Researcher: The target is the phosphopantetheine binding protein from Anaerobacterium chartisolvens.

Target sequence: MEIDYVRTVIKQLILKKAECPEFKDDIDLFSTGLNLNSIQYIELVVEIETKFGIKFDNKDLLIDAFNNVGELVRYVFSKVELKHKQE

Starting binder: SRISRMAALVQEFMDSLSEEEYQRFLDSSDAAMERGRRFARANGVPEGSEDFDIFMFLVERLHDFERAERAANQ

A model of the two together, with the target as the first chain:
């Protein structure tokens, strides 16, 4: 599984919430960028977990862990890679 | 989707809280979960249903996130 696929899926999930037709990976997830509120963010996390069959560690849900799309994508990709190694 | 429907209900739950109730929601995990259960039941999401489980999972994750946010504020 390639990181570009993960990025595409995550961006599609975000587009359903933020109604932002186009954004770069360095866009902030919250008030200075996509303007997701906490509920939308948690919904996004659960959608990603379901889509990829992974689980975010609770300690990694802190605000400073994923402040932009690129960081979120890299985190999810690393979890997908770990899942595939254990399968 | 079921997740989106329950997230919308979580938004209604959070919107129903006064500032004082919101602070109590943050202060105690047990109180937050109990308040969430009551809200779900009152809104037609019975305990034991898949929707209830999804609603409560979202509330729990949101509670953890919001507490971390309050703790991180300067």

Modeller: All structures and binding changes here are computational predictions, not experimental observations.

Researcher: The first trial changes the binder's phenylalanine 65 to tryptophan, in helix 4. What happens?

Modeller: The mutation is computed to be unfavorable. The binder cannot be placed reliably with either residue, so contacts offer no explanation. The starting design remains the incumbent.

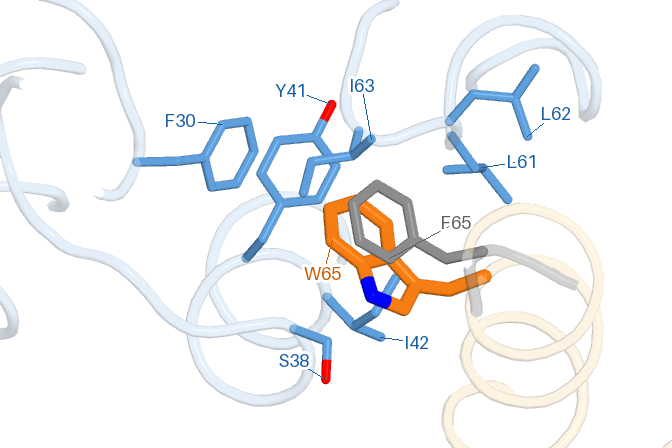
Binder phenylalanine 65 (old side chain, gray) to tryptophan (new, orange), with target residues in blue, including Tyr41, Ile42 and Leu61. The close-ups each come from a single predicted structure, whose polar contacts are dashed; the description keeps to bonds found in a majority of the models.

Researcher: What about glutamine 11 to tyrosine, in helix 1?

Modeller: The modelled interaction gets weaker. The binder's position is again uncertain before and after, leaving the cause unknown, and Gln11 stays.

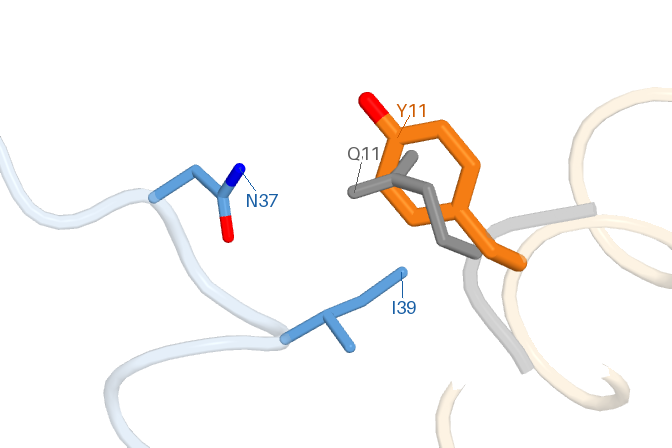
Binder glutamine 11 to tyrosine, with target Asn37 and Ile39.

Researcher: And alanine 72 to arginine, toward the end of helix 4?

Modeller: That is computed to be favorable. The binder now takes a definite pose, with its Arg72 forming a salt bridge to the target's Asp64. Alanine has neither the reach nor the charge for this, so the pairing plausibly helps anchor the helix. This design becomes the incumbent.

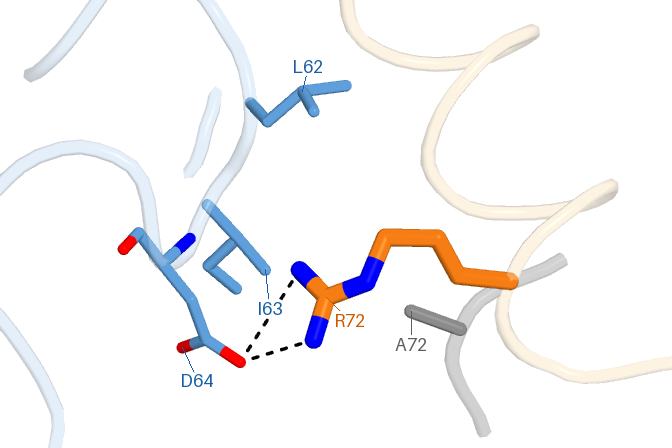
Binder alanine 72 to arginine, with target Leu62, Ile63 and Asp64.

Researcher: How does alanine 7 to phenylalanine fare, in helix 1?

Modeller: It weakens the modelled interaction. The binder's Ala7 rests against the target's Glu43, and with phenylalanine the pose becomes uncertain again. The ring may be too bulky there, and it is dropped.

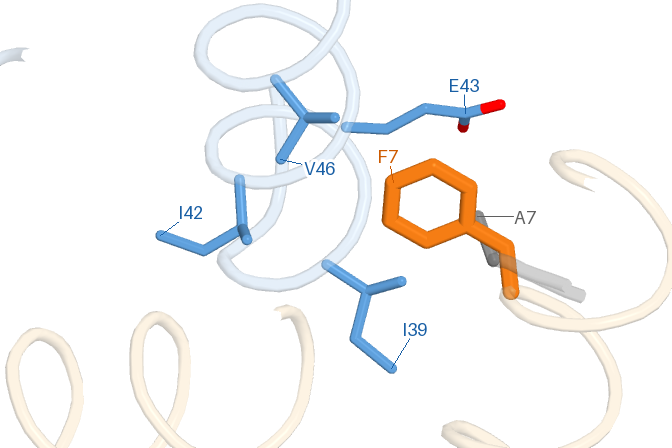
Binder alanine 7 to phenylalanine, with target Ile39, Ile42, Glu43 and Val46.

Researcher: What comes of alanine 68 to glycine, in helix 4?

Modeller: The prediction is essentially unchanged. The binder's Ala68 lies against the target's Leu62, which glycine only grazes, so that methyl group seems to contribute little. The incumbent stands.

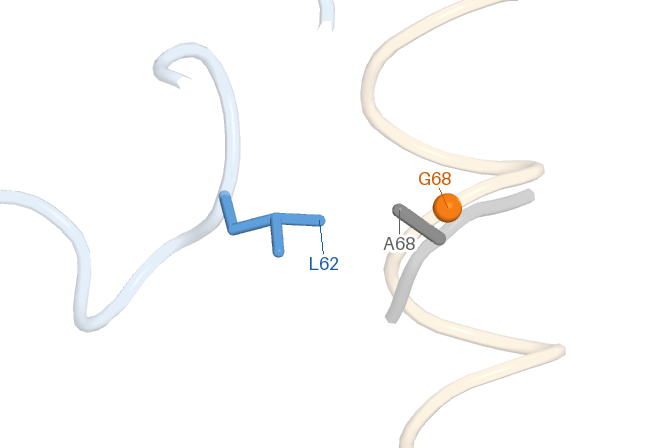
Binder alanine 68 to glycine, with target Leu62.

Researcher: Next is phenylalanine 57 to arginine, earlier in helix 4.

Modeller: The modelled interaction gets much stronger. Phenylalanine leans on the target's Val46, and arginine keeps that contact while adding a salt bridge to the target's Glu49. The binder's Arg61 also gains contact with the target's Lys55 and a hydrogen bond to its Asn58. Arginine's hydrocarbon stem and charged tip probably suit a spot where a hydrophobic residue neighbors an acid. Arg57 is carried forward.

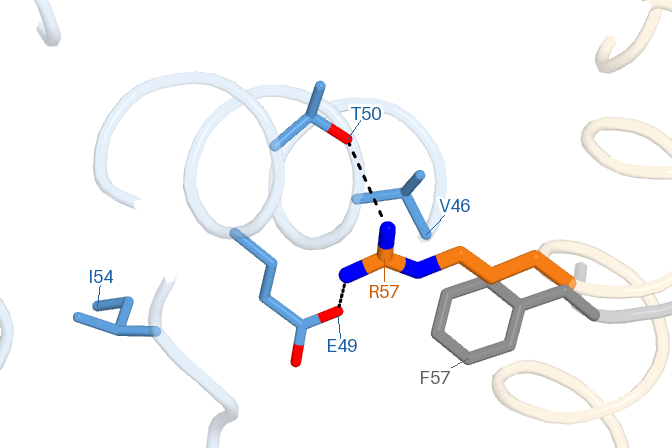
Binder phenylalanine 57 to arginine, with target Val46, Glu49, Thr50 and Ile54.

Researcher: With that incumbent, what does alanine 7 to phenylalanine do?

Modeller: It is computed to be strongly unfavorable. Alanine meets only the target's Glu43, while the ring also reaches its Ile39 and Gln40. More contact need not mean a better fit, and bulk here may disturb how helix 1 sits. Ala7 stays.

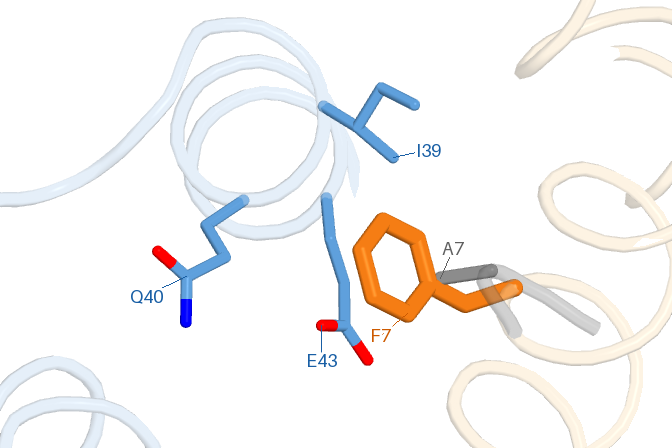
Binder alanine 7 to phenylalanine, with target Ile39, Gln40 and Glu43.

Researcher: And phenylalanine 65 to tryptophan on the same background?

Modeller: The modelled interaction holds about level. The binder's Phe65 nestles among the target's Ser38, Tyr41, Ile42, Leu61, Leu62 and Ile63, a largely hydrophobic patch. Tryptophan loses Tyr41 and Ile63 but keeps the rest, so the larger ring seems tolerated without benefit. It is not adopted.

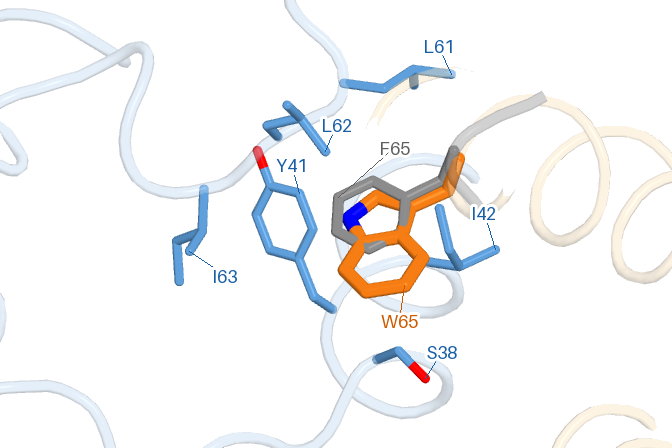
Binder phenylalanine 65 to tryptophan, with target Tyr41, Ile42, Leu61 and Ile63.

Researcher: What about phenylalanine 65 to isoleucine?

Modeller: This one is computed to be unfavorable. Isoleucine still touches the target's Tyr41, Ile42, Leu61 and Ile63 but misses its Ser38 and Leu62, and the binder's Arg61 loses its hydrogen bond to the target's Asn58. A short, branched side chain apparently spans the patch less well than a ring. Phe65 remains.

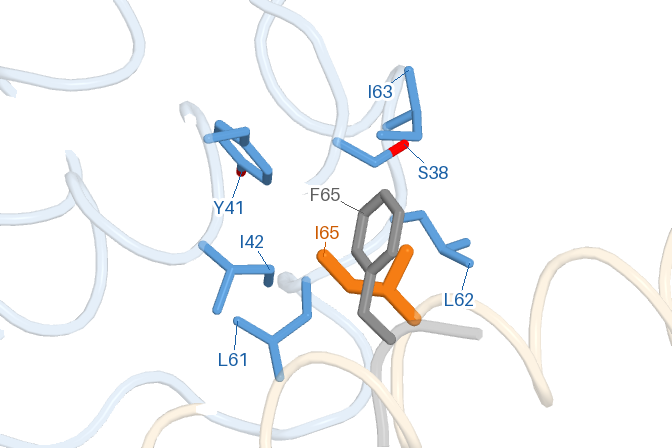
Binder phenylalanine 65 to isoleucine, with target Ser38, Tyr41, Ile42 and Leu62.

Researcher: One trial combines isoleucine 3 to leucine and glutamine 11 to arginine, in helix 1, with phenylalanine 65 to tryptophan.

Modeller: Together they make the modelled interaction far weaker. The binder's position 3 adds the target's Glu43 and Val46 to its contact with Glu47. The new Arg11 keeps the target's Ile39 and hydrogen bonds to its Asn37. The binder's Trp65 again misses the target's Tyr41 and Ile63, though it hydrogen bonds to the backbone of Leu61. Meanwhile the binder's Leu62 leaves the target's Ile39. Tryptophan alone is neutral on this incumbent, which casts suspicion on the helix 1 mutations or the combination. None is kept.

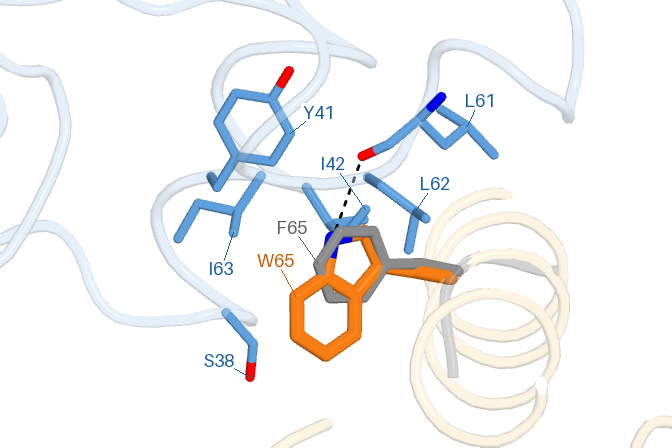
Binder phenylalanine 65 to tryptophan, with target Ser38, Ile42, Leu61 and Leu62.

Researcher: Does glutamine 11 to serine matter?

Modeller: It is computed to be about neutral. The binder's Gln11 lies against the target's Ile39, which the shorter serine hardly reaches, so that contact appears dispensable. The incumbent is unchanged.

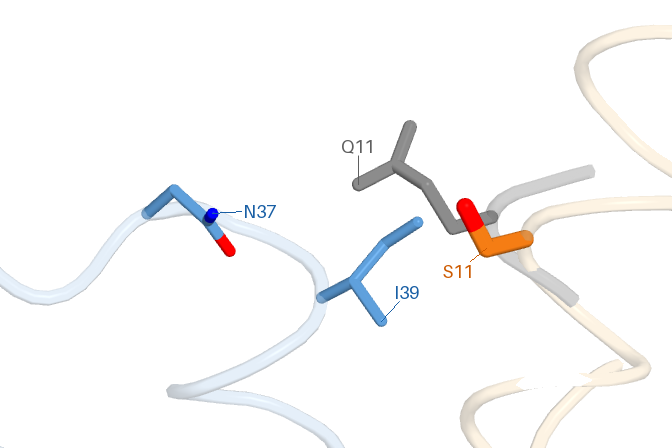
Binder glutamine 11 to serine, with target Asn37 and Ile39.

Researcher: Now take alanine 7 to phenylalanine, alanine 68 to glutamate and, also in helix 4, glutamate 69 to methionine.

Modeller: The modelled interaction ends up much the same. The binder's Phe7 touches the target's Ile39 as well as Glu43. The new Glu68 reaches the target's Asn58, Lys59 and Leu62, where alanine only brushes Leu62. Methionine gives up the binder Glu69's contact and backbone hydrogen bond with the target's Ile63, and meets its Leu62 instead. The binder's Gln11 and Leu62 lose the target's Ile39, and the binder's Leu58 loses the target's Ile42. Since Phe7 alone is predicted to be costly, the others may offset it. The set is not adopted.

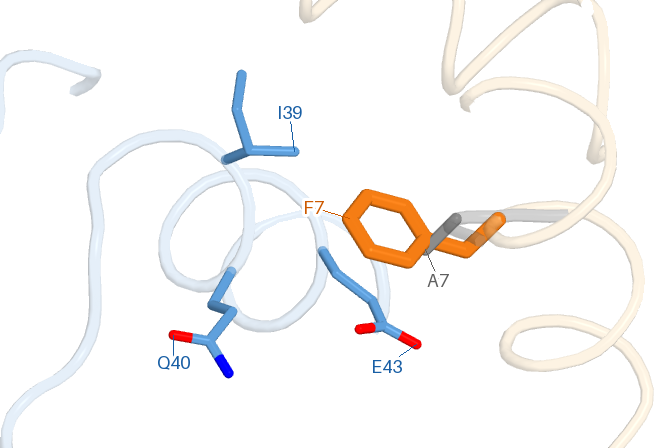
Binder alanine 7 to phenylalanine, with target Ile39, Gln40 and Glu43.

Researcher: How about glutamine 11 to tryptophan, with arginine 61 to glutamine and aspartate 64 to glutamine in helix 4?

Modeller: The combination is computed to be highly unfavorable. The binder's Arg61 touches the target's Ile42, Val46, Lys55 and Leu61, forms a salt bridge with Glu49, and hydrogen bonds to Asn58 and the Phe56 backbone, despite the nearby positive charge of Lys55. Glutamine keeps only Ile42 and Leu61. The binder's Trp11 adds the target's Asn37 to Ile39, its position 64 still meets the target's Asn58, and its Phe65 loses the target's Leu61. Losing the arginine's network is the likeliest cause, though no trial isolates it. The incumbent stands.

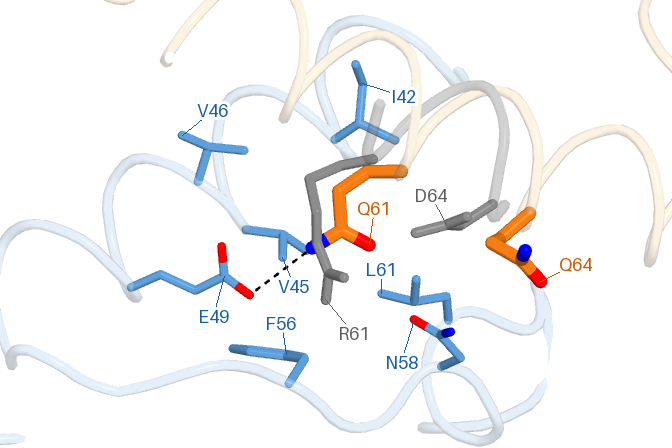
Binder arginine 61 to glutamine and aspartate 64 to glutamine, with target Ile42, Glu49, Phe56 and Asn58.

Researcher: What follows from leucine 58 to histidine, in helix 4?

Modeller: The modelled interaction gets weaker. The binder's Leu58 sits against the target's Ile42 and Val46, and histidine swaps Ile42 for Glu43. The binder's Arg57 gains a hydrogen bond to the target's Ile54 backbone, but its Ser4 loses one to the target's Glu43, and its Gln11 and Leu62 leave the target's Ile39. A polar ring probably suits this greasy surface poorly, and leucine stays.

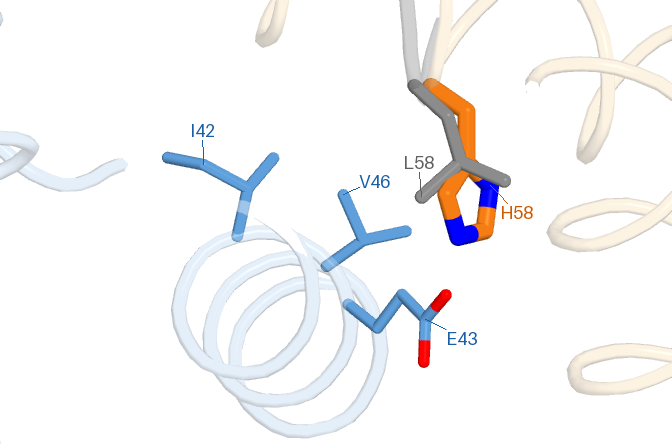
Binder leucine 58 to histidine, with target Ile42, Glu43 and Val46.

Researcher: And alanine 68 to glutamate by itself?

Modeller: It is computed to be favorable. Alanine scarcely reaches the target's Leu62, while glutamate lies against both Leu62 and Asn58. No salt bridge appears, so the gain may come from its length. Glu68 joins the incumbent.

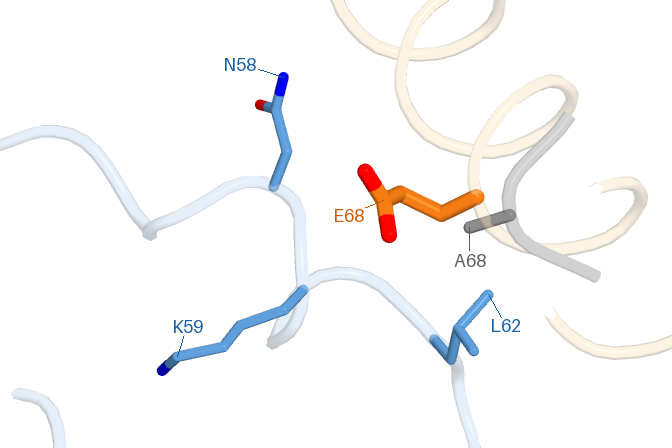
Binder alanine 68 to glutamate, with target Asn58, Lys59 and Leu62.

Researcher: What about isoleucine 3 to threonine, alanine 7 to glycine and phenylalanine 65 to tyrosine together?

Modeller: The modelled interaction gets stronger. The binder's Thr3 keeps the target's Glu47 and adds its Glu43, while the binder's Gly7 only skims the target's Ile39 and Glu43. In this incumbent the binder's Phe65 meets the target's Ser38, Ile42, Leu61 and Leu62, and tyrosine adds Tyr41. The hydrogen bond from binder Ser4 to target Glu43 is lost. Smaller helix 1 residues may ease the fit, or tyrosine may fill its patch better, but the credit cannot be divided. All three carry forward.

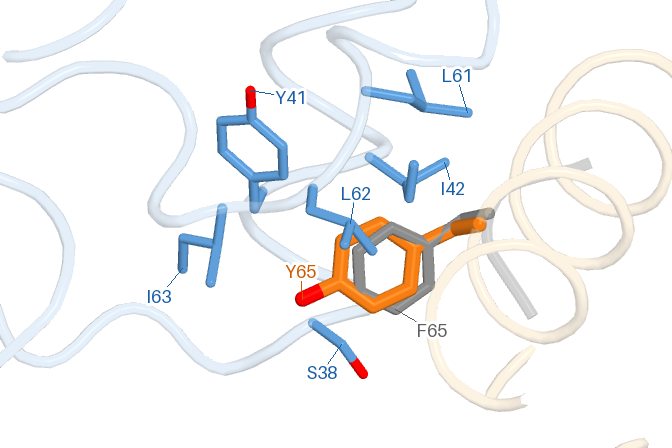
Binder phenylalanine 65 to tyrosine, with target Ser38, Tyr41, Ile42 and Leu61.

Researcher: Next is glutamate 66 to aspartate, in helix 4.

Modeller: The computed change is negligible. The binder's Glu66 only brushes the target's Ser38, and the shorter aspartate makes no lasting contact, so the position seems peripheral. Glutamate stays.

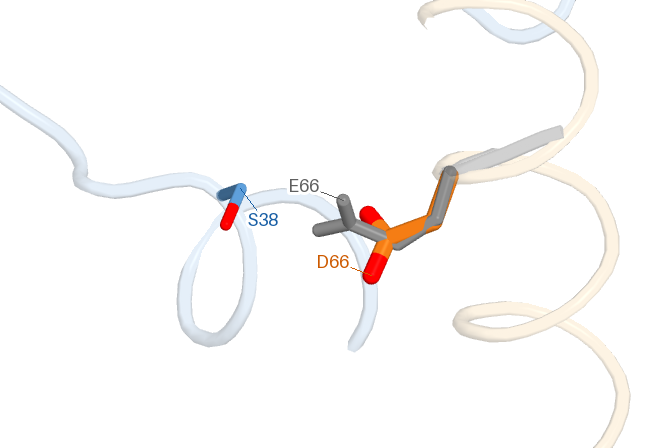
Binder glutamate 66 to aspartate, with target Ser38.

Researcher: How does glutamate 68 to histidine do?

Modeller: It is computed to be unfavorable. Histidine keeps the target's Asn58 and Leu62 and adds its Lys59. The binder's Tyr65 gains a hydrogen bond to the target's Ile63 backbone, but the binder's Leu62 loses the target's Ile42. The stiff ring may shift the helix, though the contacts do not settle it. Glu68 remains.

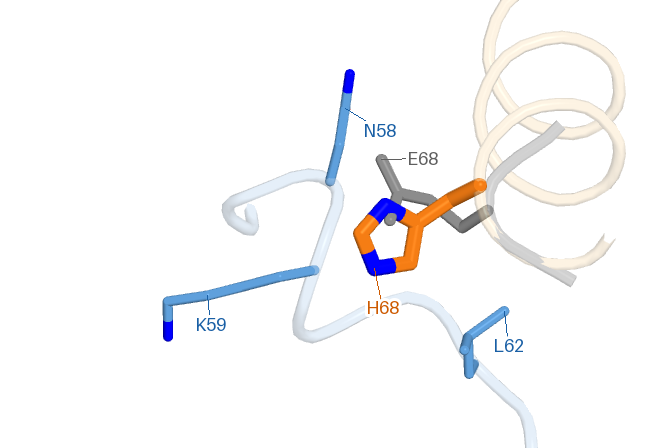
Binder glutamate 68 to histidine, with target Asn58, Lys59 and Leu62.

Researcher: And glutamate 68 to arginine?

Modeller: The modelled interaction stays about as strong. Arginine keeps the target's Leu62 and trades its Asn58 for Lys59. Since reversing the charge costs so little, a long, flexible side chain probably matters more than its sign. The incumbent keeps glutamate.

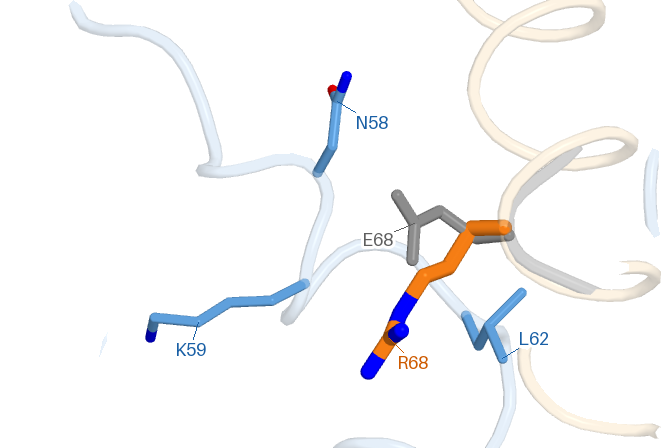
Binder glutamate 68 to arginine, with target Asn58, Lys59 and Leu62.

Researcher: Which design is best overall?

Modeller: The one carrying Thr3, Gly7, Arg57, Tyr65, Glu68 and Arg72. Its predicted binding is far stronger than the starting design's, and its interface is modelled with confidence.

Final binder: SRTSRMGALVQEFMDSLSEEEYQRFLDSSDAAMERGRRFARANGVPEGSEDFDIFMRLVERLHDYEREERARNQ

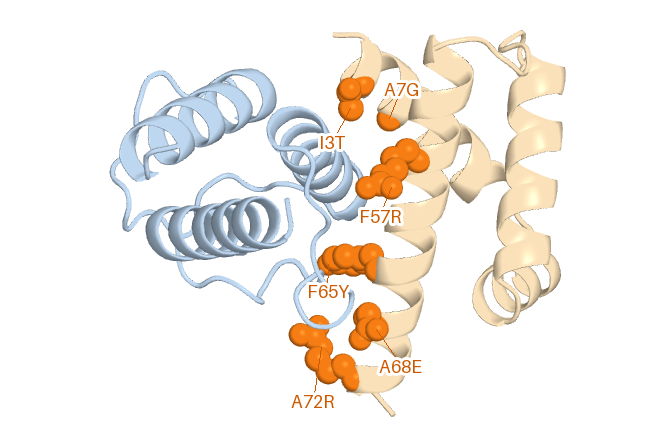
The whole final complex, target pale blue and binder pale orange, with side chains that differ from the start as orange spheres.

Researcher: So what does this target want from a binder?

Modeller: The predictions favor an interface carried by helix 4, with a hydrophobic middle and charged ends. Arginines at binder positions 57 and 61 cover the target's Val46 and pair with its Glu49, and another at 72 pairs with the target's Asp64. Between them, leucines at binder positions 58 and 62 cover the target's Ile39, Ile42 and Val46. Binder position 65 suits phenylalanine or tyrosine against the target's Tyr41, Ile42, Leu61 and Leu62, and position 68 suits a long, flexible residue beside the target's Leu62.

Helix 1 appears to do best with modest side chains. On the binder, the predictions argue against phenylalanine at 7, histidine at 58 or 68, isoleucine at 65 and, less certainly, large residues at 11 or giving up Arg61.